Our target is a carboxymuconolactone decarboxylase from Amycolatopsis. The site combines a loop near the start of its chain with a loop and helical stretch near the end, rich in alanine and glycine.

Here is the target: MSHITVDPTKPGIIGLFAFRPETAKPLGELVETLLRGPSSLTTGERELIGAVVSQENDCRFCAEAHGAFSAAQIEGGAETVAAAKEDIASAPISDKLRALLKIALATRESGHSVTGALVENAKAAGASEADIHDTVLIASLFSLFNRYVDGLATDAPDQPEWYAGAAQALVAGGYGAISGAAQAQAA

And here is our starting design, a 63-residue minibinder with three helices: DYKKILEESGHSKSAQMFAIMMVDYYFDQVKKNGNKEEIRKLVSDNLKKAFDFTDEEIDKLLA

This is the structural model for those sequences.
Amino acid sequence: MSHITVDPTKPGIIGLFAFRPETAKPLGELVETLLRGPSSLTTGERELIGAVVSQENDCRFCAEAHGAFSAAQIEGGAETVAAAKEDIASAPISDKLRALLKIALATRESGHSVTGALVENAKAAGASEADIHDTVLIASLFSLFNRYVDGLATDAPDQPEWYAGAAQALVAGGYGAISGAAQAQAA
Amino acid sequence: DYKKILEESGHSKSAQMFAIMMVDYYFDQVKKNGNKEEIRKLVSDNLKKAFDFTDEEIDKLLA
Repeated sequence: MSHITVDPTKPGIIGLFAFRPETAKPLGELVETLLRGPSSLTTGERELIGAVVSQENDCRFCAEAHGAFSAAQIEGGAETVAAAKEDIASAPISDKLRALLKIALATRESGHSVTGALVENAKAAGASEADIHDTVLIASLFSLFNRYVDGLATDAPDQPEWYAGAAQALVAGGYGAISGAAQAQAA
Repeated sequence: DYKKILEESGHSKSAQMFAIMMVDYYFDQVKKNGNKEEIRKLVSDNLKKAFDFTDEEIDKLLA
């Protein structure tokens, strides 16, 4: 049961966005920019960063949702996502993405855990400074969302079909399809 | 009210939450874009692919 009164029909971040549209709007715009805007990282790869951070933070709603979003858009689909959630060292992903995931997990632990060596290894694997910048920001943003969603004990759908359906909606309509009414009201 | 239709439908809580998300998106997009037929098809396809909503149920929800 949520620590605050949220619409019981609106799970996770969706209920929180509806609770306070004023904060939902800038958060939703940032998510859309970072995860769906122009980048040398695909949308599926950026969702994987969010999913892996969320998995490590033990946020079921975020890990399931962004895992499904990644699976719908990344080479290898659900199998790649599951492998990366379990162990990034052995997952069937590029050396570039693996190096960026190491930076993301370090960021999740502490900003001070992102060493010069991690950055040098990512650059050697082909990451641009923009890729590194965005990876650190995505890892930080998802740690924010993980704490927000779990800190208020929000409800999470128990059927995997919800997450797969939300992924199809996201691919077709962006983040507006997931939380559209709340974000629209904030605008 | 479409939420009352969903409460009486017998669908699971997860299916109801998904339908509410899709119906809210439908009405928001129709208001902004006005291309009702394209948005309706997208929402209907998602409802049927994700859960076992029927065309009759979808017609009532999007009325």

Every structure here is computed, and every gain, loss or tie is an estimate rather than a measurement. We compare each candidate with the reference, meaning the best design so far.

## Candidate 1: positions 20 and 51

We begin with isoleucine 20 to glutamine and phenylalanine 51 to tyrosine. Against the target, this variant is predicted to perform far worse than the reference.

Originally, binder Ile20 rests on target Thr9, and binder Phe51 on target Glu161 and Trp162. Both edits add polarity, which may spoil that packing, but the variant cannot be placed reliably and we cannot separate their effects. We keep the starting design.

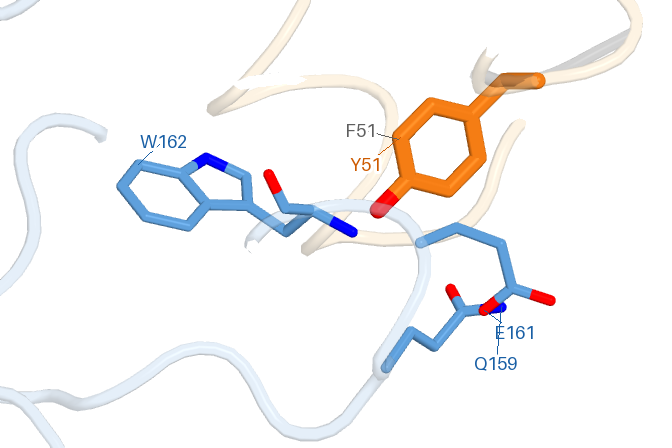
Phenylalanine 51 (old, gray) to tyrosine (new, orange), overlaid on the earlier pose, with target Gln159, Glu161 and Trp162 in blue. In every panel, a dashed line is a polar contact in that particular model; some don't hold up in repeat predictions, and the text doesn't count them.

## Candidate 2: position 14

Changing serine 14 to aspartate is expected to improve binding.

Both side chains touch target Gln159 and hydrogen-bond to the backbone of target Asp158 and Gln159. Aspartate gives up serine's bond to the Asp158 side chain but adds packing against target Pro157. Its carboxylate may also be a better acceptor for backbone amides. This becomes the reference.

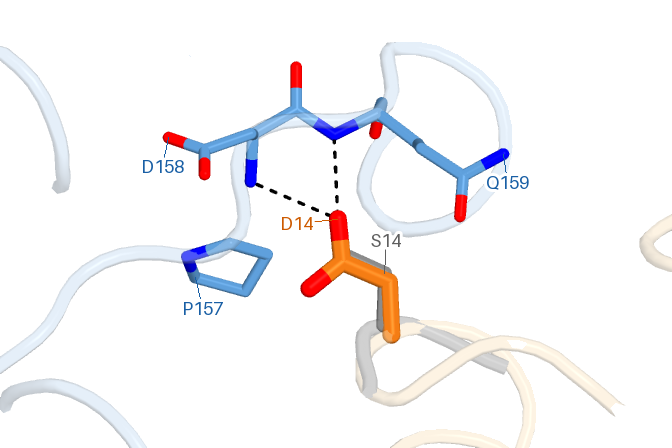
Serine 14 to aspartate, beside target Pro157, Asp158 and Gln159.

## Candidate 3: position 28

With aspartate 28 to glutamate, the binder is predicted to bind much as before.

Aspartate lies against target Ala181, while the longer glutamate only grazes target Gly180. That contact seems to matter little, and we keep aspartate.

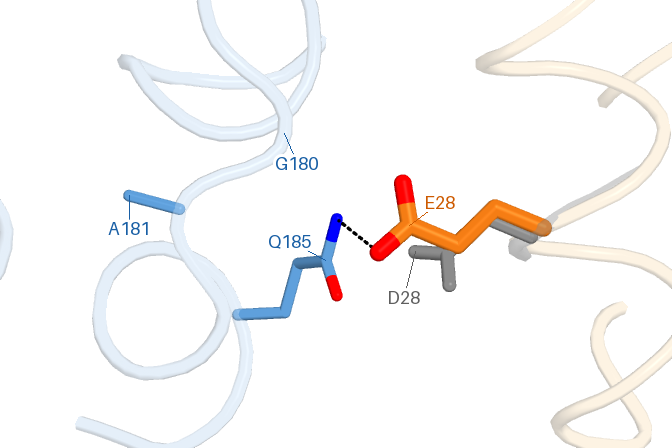
Aspartate 28 to glutamate, with target Gly180, Ala181 and Gln185.

## Candidate 4: position 18

The phenylalanine 18 to tryptophan variant performs far worse than the reference in the predictions.

Phenylalanine sits against target Trp162 and Gly165, and tryptophan also reaches Ala166 and Ala169. New contacts appear elsewhere too, but binder Met21 loses target Ala166, and binder Asp24 loses its salt bridge to target Lys10. Perhaps the larger ring displaces its neighbours from more useful positions. Phenylalanine stays.

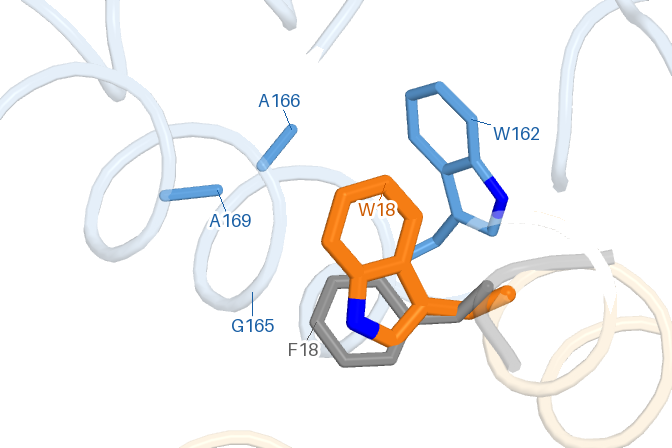
Phenylalanine 18 to tryptophan, with target Trp162, Gly165, Ala166 and Ala169.

## Candidate 5: positions 14 and 22

Together, aspartate 14 to phenylalanine and methionine 22 to aspartate are expected to weaken binding greatly.

No dependable model of the complex emerges, so we reason from the reference. Phenylalanine cannot supply aspartate's hydrogen bonds to the target backbone, and the other edit puts a charge where binder Met22 covered the methyl group of target Ala169. Either could be costly, and we keep neither.

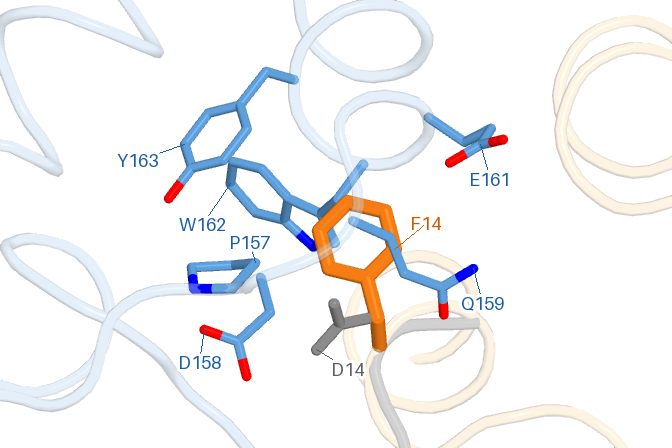
Aspartate 14 to phenylalanine, overlaid on the earlier pose, near target Pro157, Asp158 and Gln159.

## Candidate 6: positions 20 and 32

With isoleucine 20 to tyrosine and lysine 32 to threonine, modelled binding stays about the same.

Tyrosine leans on target Thr9 as isoleucine did, suggesting room for a larger group. Binder Lys32 only brushed target Gln185, so little seems lost when threonine makes no lasting contact. The reference stands.

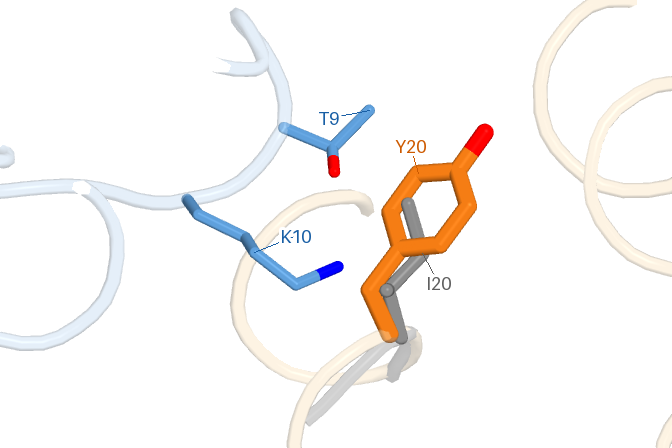
Isoleucine 20 to tyrosine, beside target Thr9 and Lys10.

## Candidate 7: positions 23 and 24

Now take valine 23 to threonine with aspartate 24 to glutamate. This variant is predicted to outperform the reference.

Neither residue at binder position 23 holds a contact with the target. At 24, both acids form a salt bridge with target Lys10. Glutamate's extra methylene may allow a more comfortable geometry, but the contacts don't show why the pair helps or which edit is responsible. We carry both into the new reference.

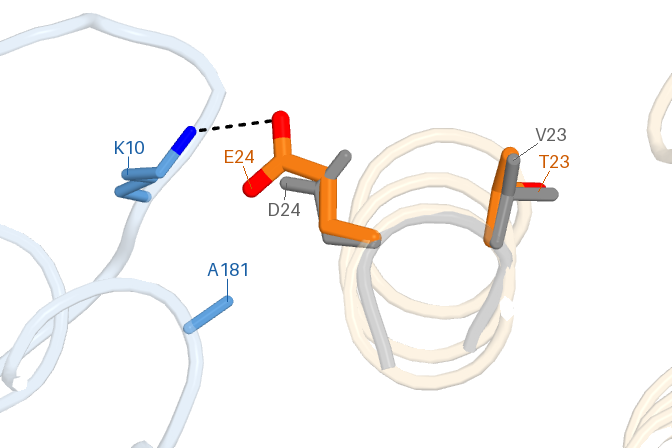
Aspartate 24 to glutamate and valine 23 to threonine, with target Lys10 and Ala181.

## Candidate 8: position 21

Changing methionine 21 to serine is expected to weaken binding.

Methionine's long, flexible side chain spans target Trp162, Ala166 and Ile178. Serine trades this packing for a hydrogen bond to the Ile178 backbone. Elsewhere, binder Asn46 gains a bond to target Gln168, while binder Asp28 leaves target Ala181. The polar gains apparently cannot replace a filled hydrophobic patch, so we keep methionine.

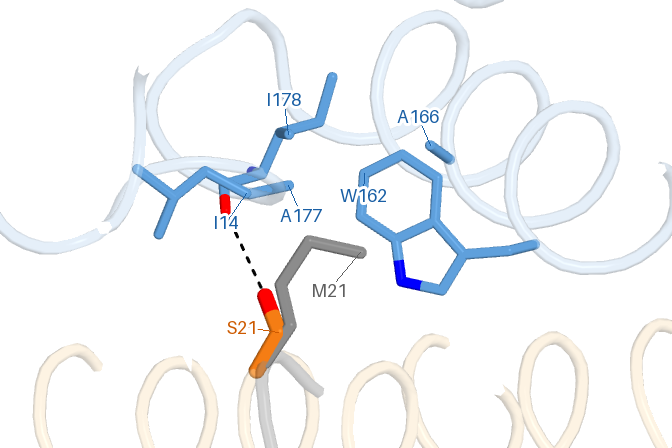
Methionine 21 to serine, among target Ile14, Trp162, Ala166 and Ile178.

## Candidate 9: position 14

With aspartate 14 to alanine, the binder is predicted to bind less avidly.

Alanine still touches target Gln159, but loses Pro157 and the backbone hydrogen bonds. Binder Asp28 and Asn46 also lose target Ala181 and Ala169, respectively. Taken with the serine comparison, this suggests that the target loop prefers a strong hydrogen-bond acceptor. Aspartate stays.

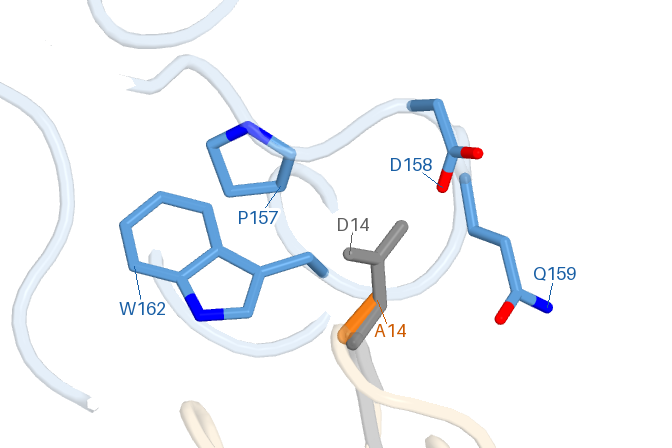
Aspartate 14 to alanine, with target Pro157, Asp158, Gln159 and Trp162.

## Candidate 10: positions 14 and 17

Here, aspartate 14 to alanine comes with methionine 17 to proline. The computed performance falls far below the reference.

Binder Met17 lay across target Thr9, Pro11 and Pro157, and the variant has no trustworthy placement. Alanine alone cost less, so proline probably adds damage, by removing that packing or by disturbing the second helix, since its backbone cannot donate a hydrogen bond. We drop both edits.

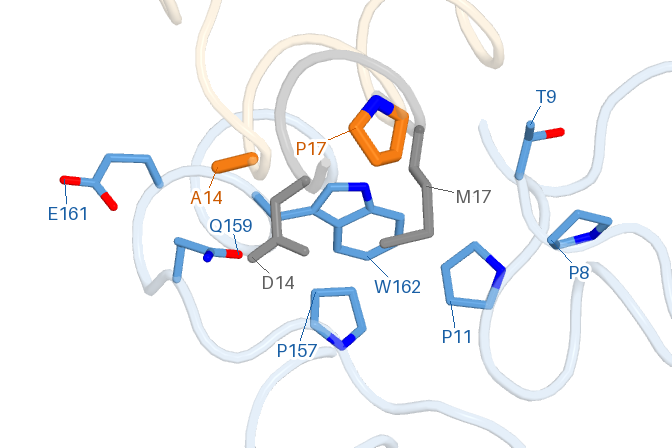
Methionine 17 to proline and aspartate 14 to alanine, near target Thr9, Pro11, Pro157 and Gln159.

## Candidate 11: positions 3 and 13

Lysine 3 to arginine, together with lysine 13 to arginine, is expected to leave binding about as it is.

Binder Arg3 keeps the salt bridge to target Asp7 and adds a hydrogen bond to Thr9, but remains near the positive charge of target Lys10. Where binder Lys13 skimmed target Pro8 and Asp155, arginine forms salt bridges with Asp155 and Asp158 and bonds to the Ala156 backbone. Binder Asn46 loses target Ala169. Competition from water may offset the new polar contacts. The reference is unchanged.

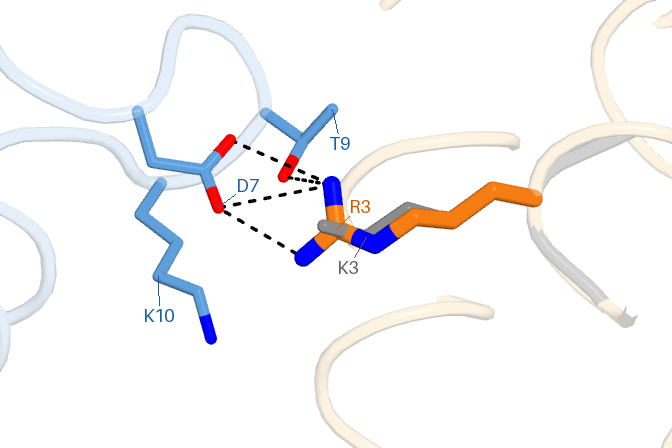
Lysine 3 to arginine, with target Asp7, Thr9 and Lys10.

## Candidate 12: positions 20 and 36

With isoleucine 20 to threonine and lysine 36 to glutamate, the binder is predicted to hold on about as well as before.

Threonine preserves the packing on target Thr9, though binder Asn46 again loses target Ala169. Position 36, in the binder's third helix, has no stable target partner with either charge, which may explain its tolerance. Neither edit is retained.

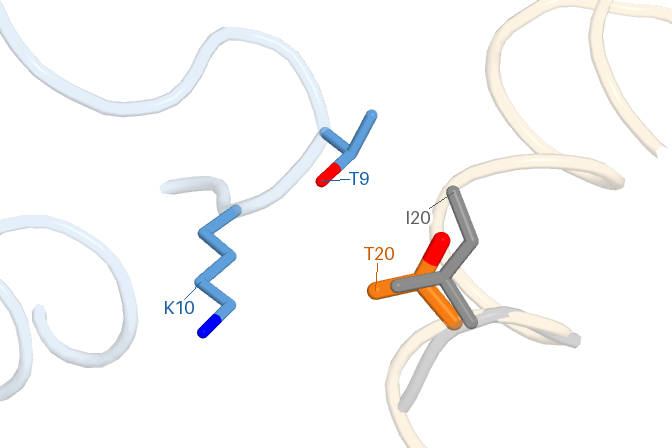
Isoleucine 20 to threonine, beside target Thr9 and Lys10.

## Candidate 13: position 3

On its own, lysine 3 to arginine performs on par with the reference in the predictions.

Again we see the salt bridge to target Asp7, the added bond to Thr9 and the nearby like charge of Lys10. The extra hydrogen bond brings no clear benefit, so lysine stays.

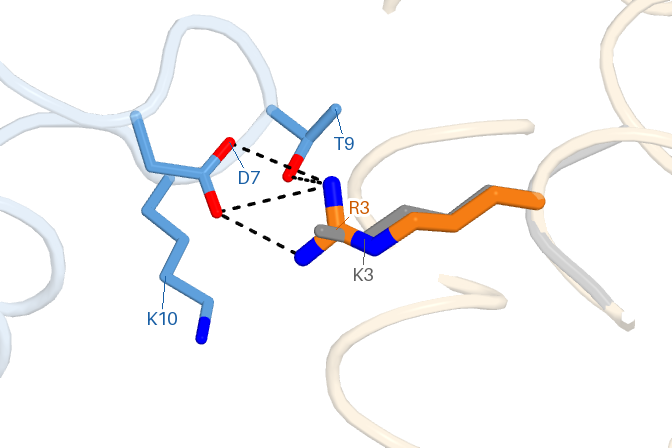
Lysine 3 to arginine, near target Asp7, Thr9 and Lys10.

## Candidate 14: positions 12 and 50

Serine 12 to tryptophan, paired with alanine 50 to proline, is expected to weaken binding sharply.

In the reference, binder Ser12 hydrogen-bonds from a loop to target Gln159, and binder Ala50 lightly touches target Glu161 and Gly165. The variant's position is uncertain. Tryptophan may disrupt the loop contact, and proline may distort the third helix, but we cannot divide the blame. We discard both.

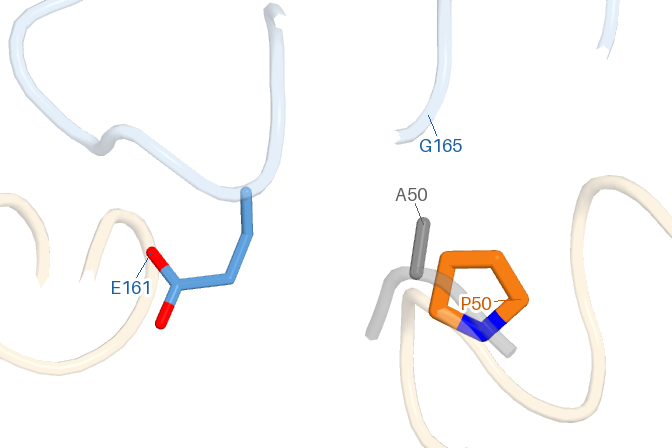
Alanine 50 to proline, overlaid on the earlier pose, with target Glu161 and Gly165.

## Candidate 15: position 20

With isoleucine 20 to threonine alone, predicted binding is essentially unchanged.

Either side chain meets target Thr9. Binder Phe51 picks up target Gln159, while binder Asn46 loses target Ala169. Recalling tyrosine, we can infer that position 20 accepts quite different shapes. We keep isoleucine.

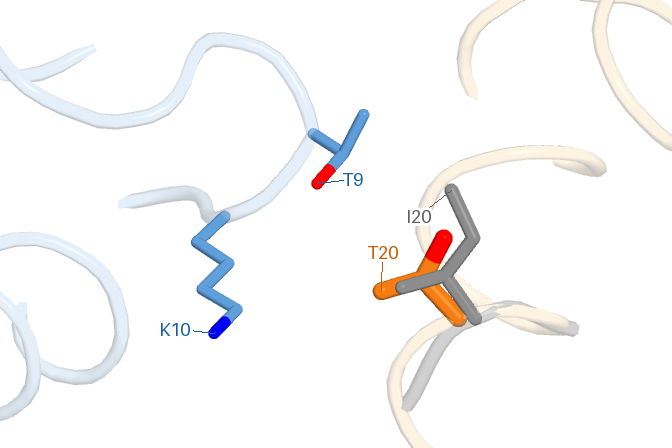
Isoleucine 20 to threonine, with target Thr9 and Lys10.

## Candidate 16: position 24

The glutamate 24 to lysine variant is predicted to perform worse than the reference.

The salt bridge to target Lys10 disappears, and the new lysine finds no lasting partner. Binder Asn46 also loses target Ala169, but neutral candidates share that loss, so the charge reversal is the likelier cause. Glutamate stays.

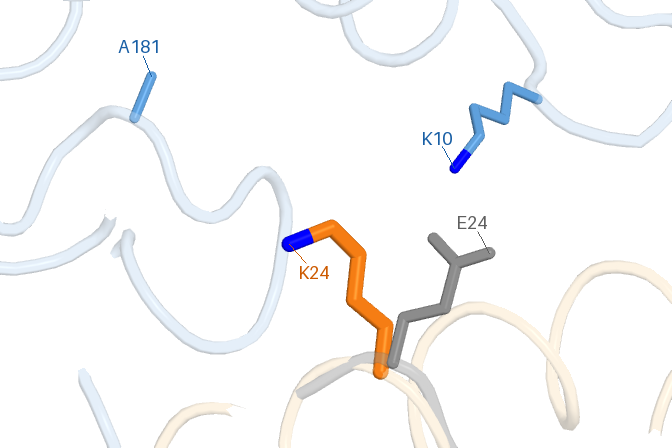
Glutamate 24 to lysine, with target Lys10 and Ala181.

## What this target wants

Our best design is candidate 7, carrying serine 14 to aspartate, valine 23 to threonine and aspartate 24 to glutamate. It is predicted to perform far better than the start, with a confidently modelled interface.

Here is its sequence: DYKKILEESGHSKDAQMFAIMMTEYYFDQVKKNGNKEEIRKLVSDNLKKAFDFTDEEIDKLLA

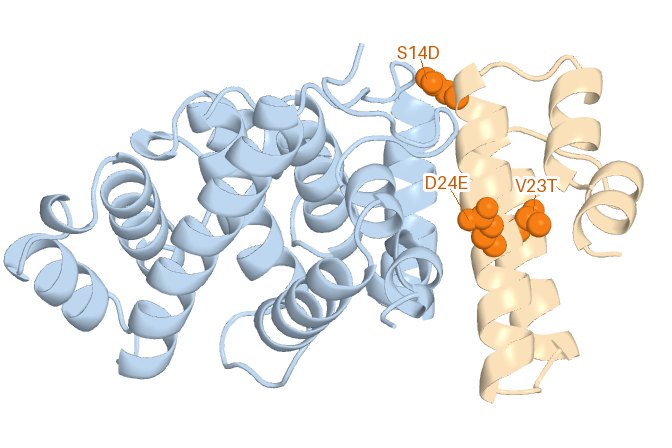
The final complex, with the target pale blue, the binder pale orange and the side chains that differ from the start as orange spheres.

The predictions favor a hydrophobic face on the binder's second helix, with phenylalanine at 18 and methionine at 21 against target Trp162 and its neighbours. Binder Met17, Met22, Tyr25, Leu42 and Phe51 extend that packing, although none is tested alone. Beside this face, they favor aspartate at 14 for the backbone of target Asp158 and Gln159, and an acid at 24 for target Lys10, with glutamate alongside binder Thr23 faring best.

Binder positions 3, 13, 20, 28, 32 and 36 accept some substitutions without predicted gain, even when contacts are added. The predictions argue against tryptophan at 18, a small polar residue at 21, losing the acceptor at 14 and a positive charge at 24. More tentatively, because the evidence comes from paired edits, they favor keeping charge away from position 22 and proline out of the interface helices.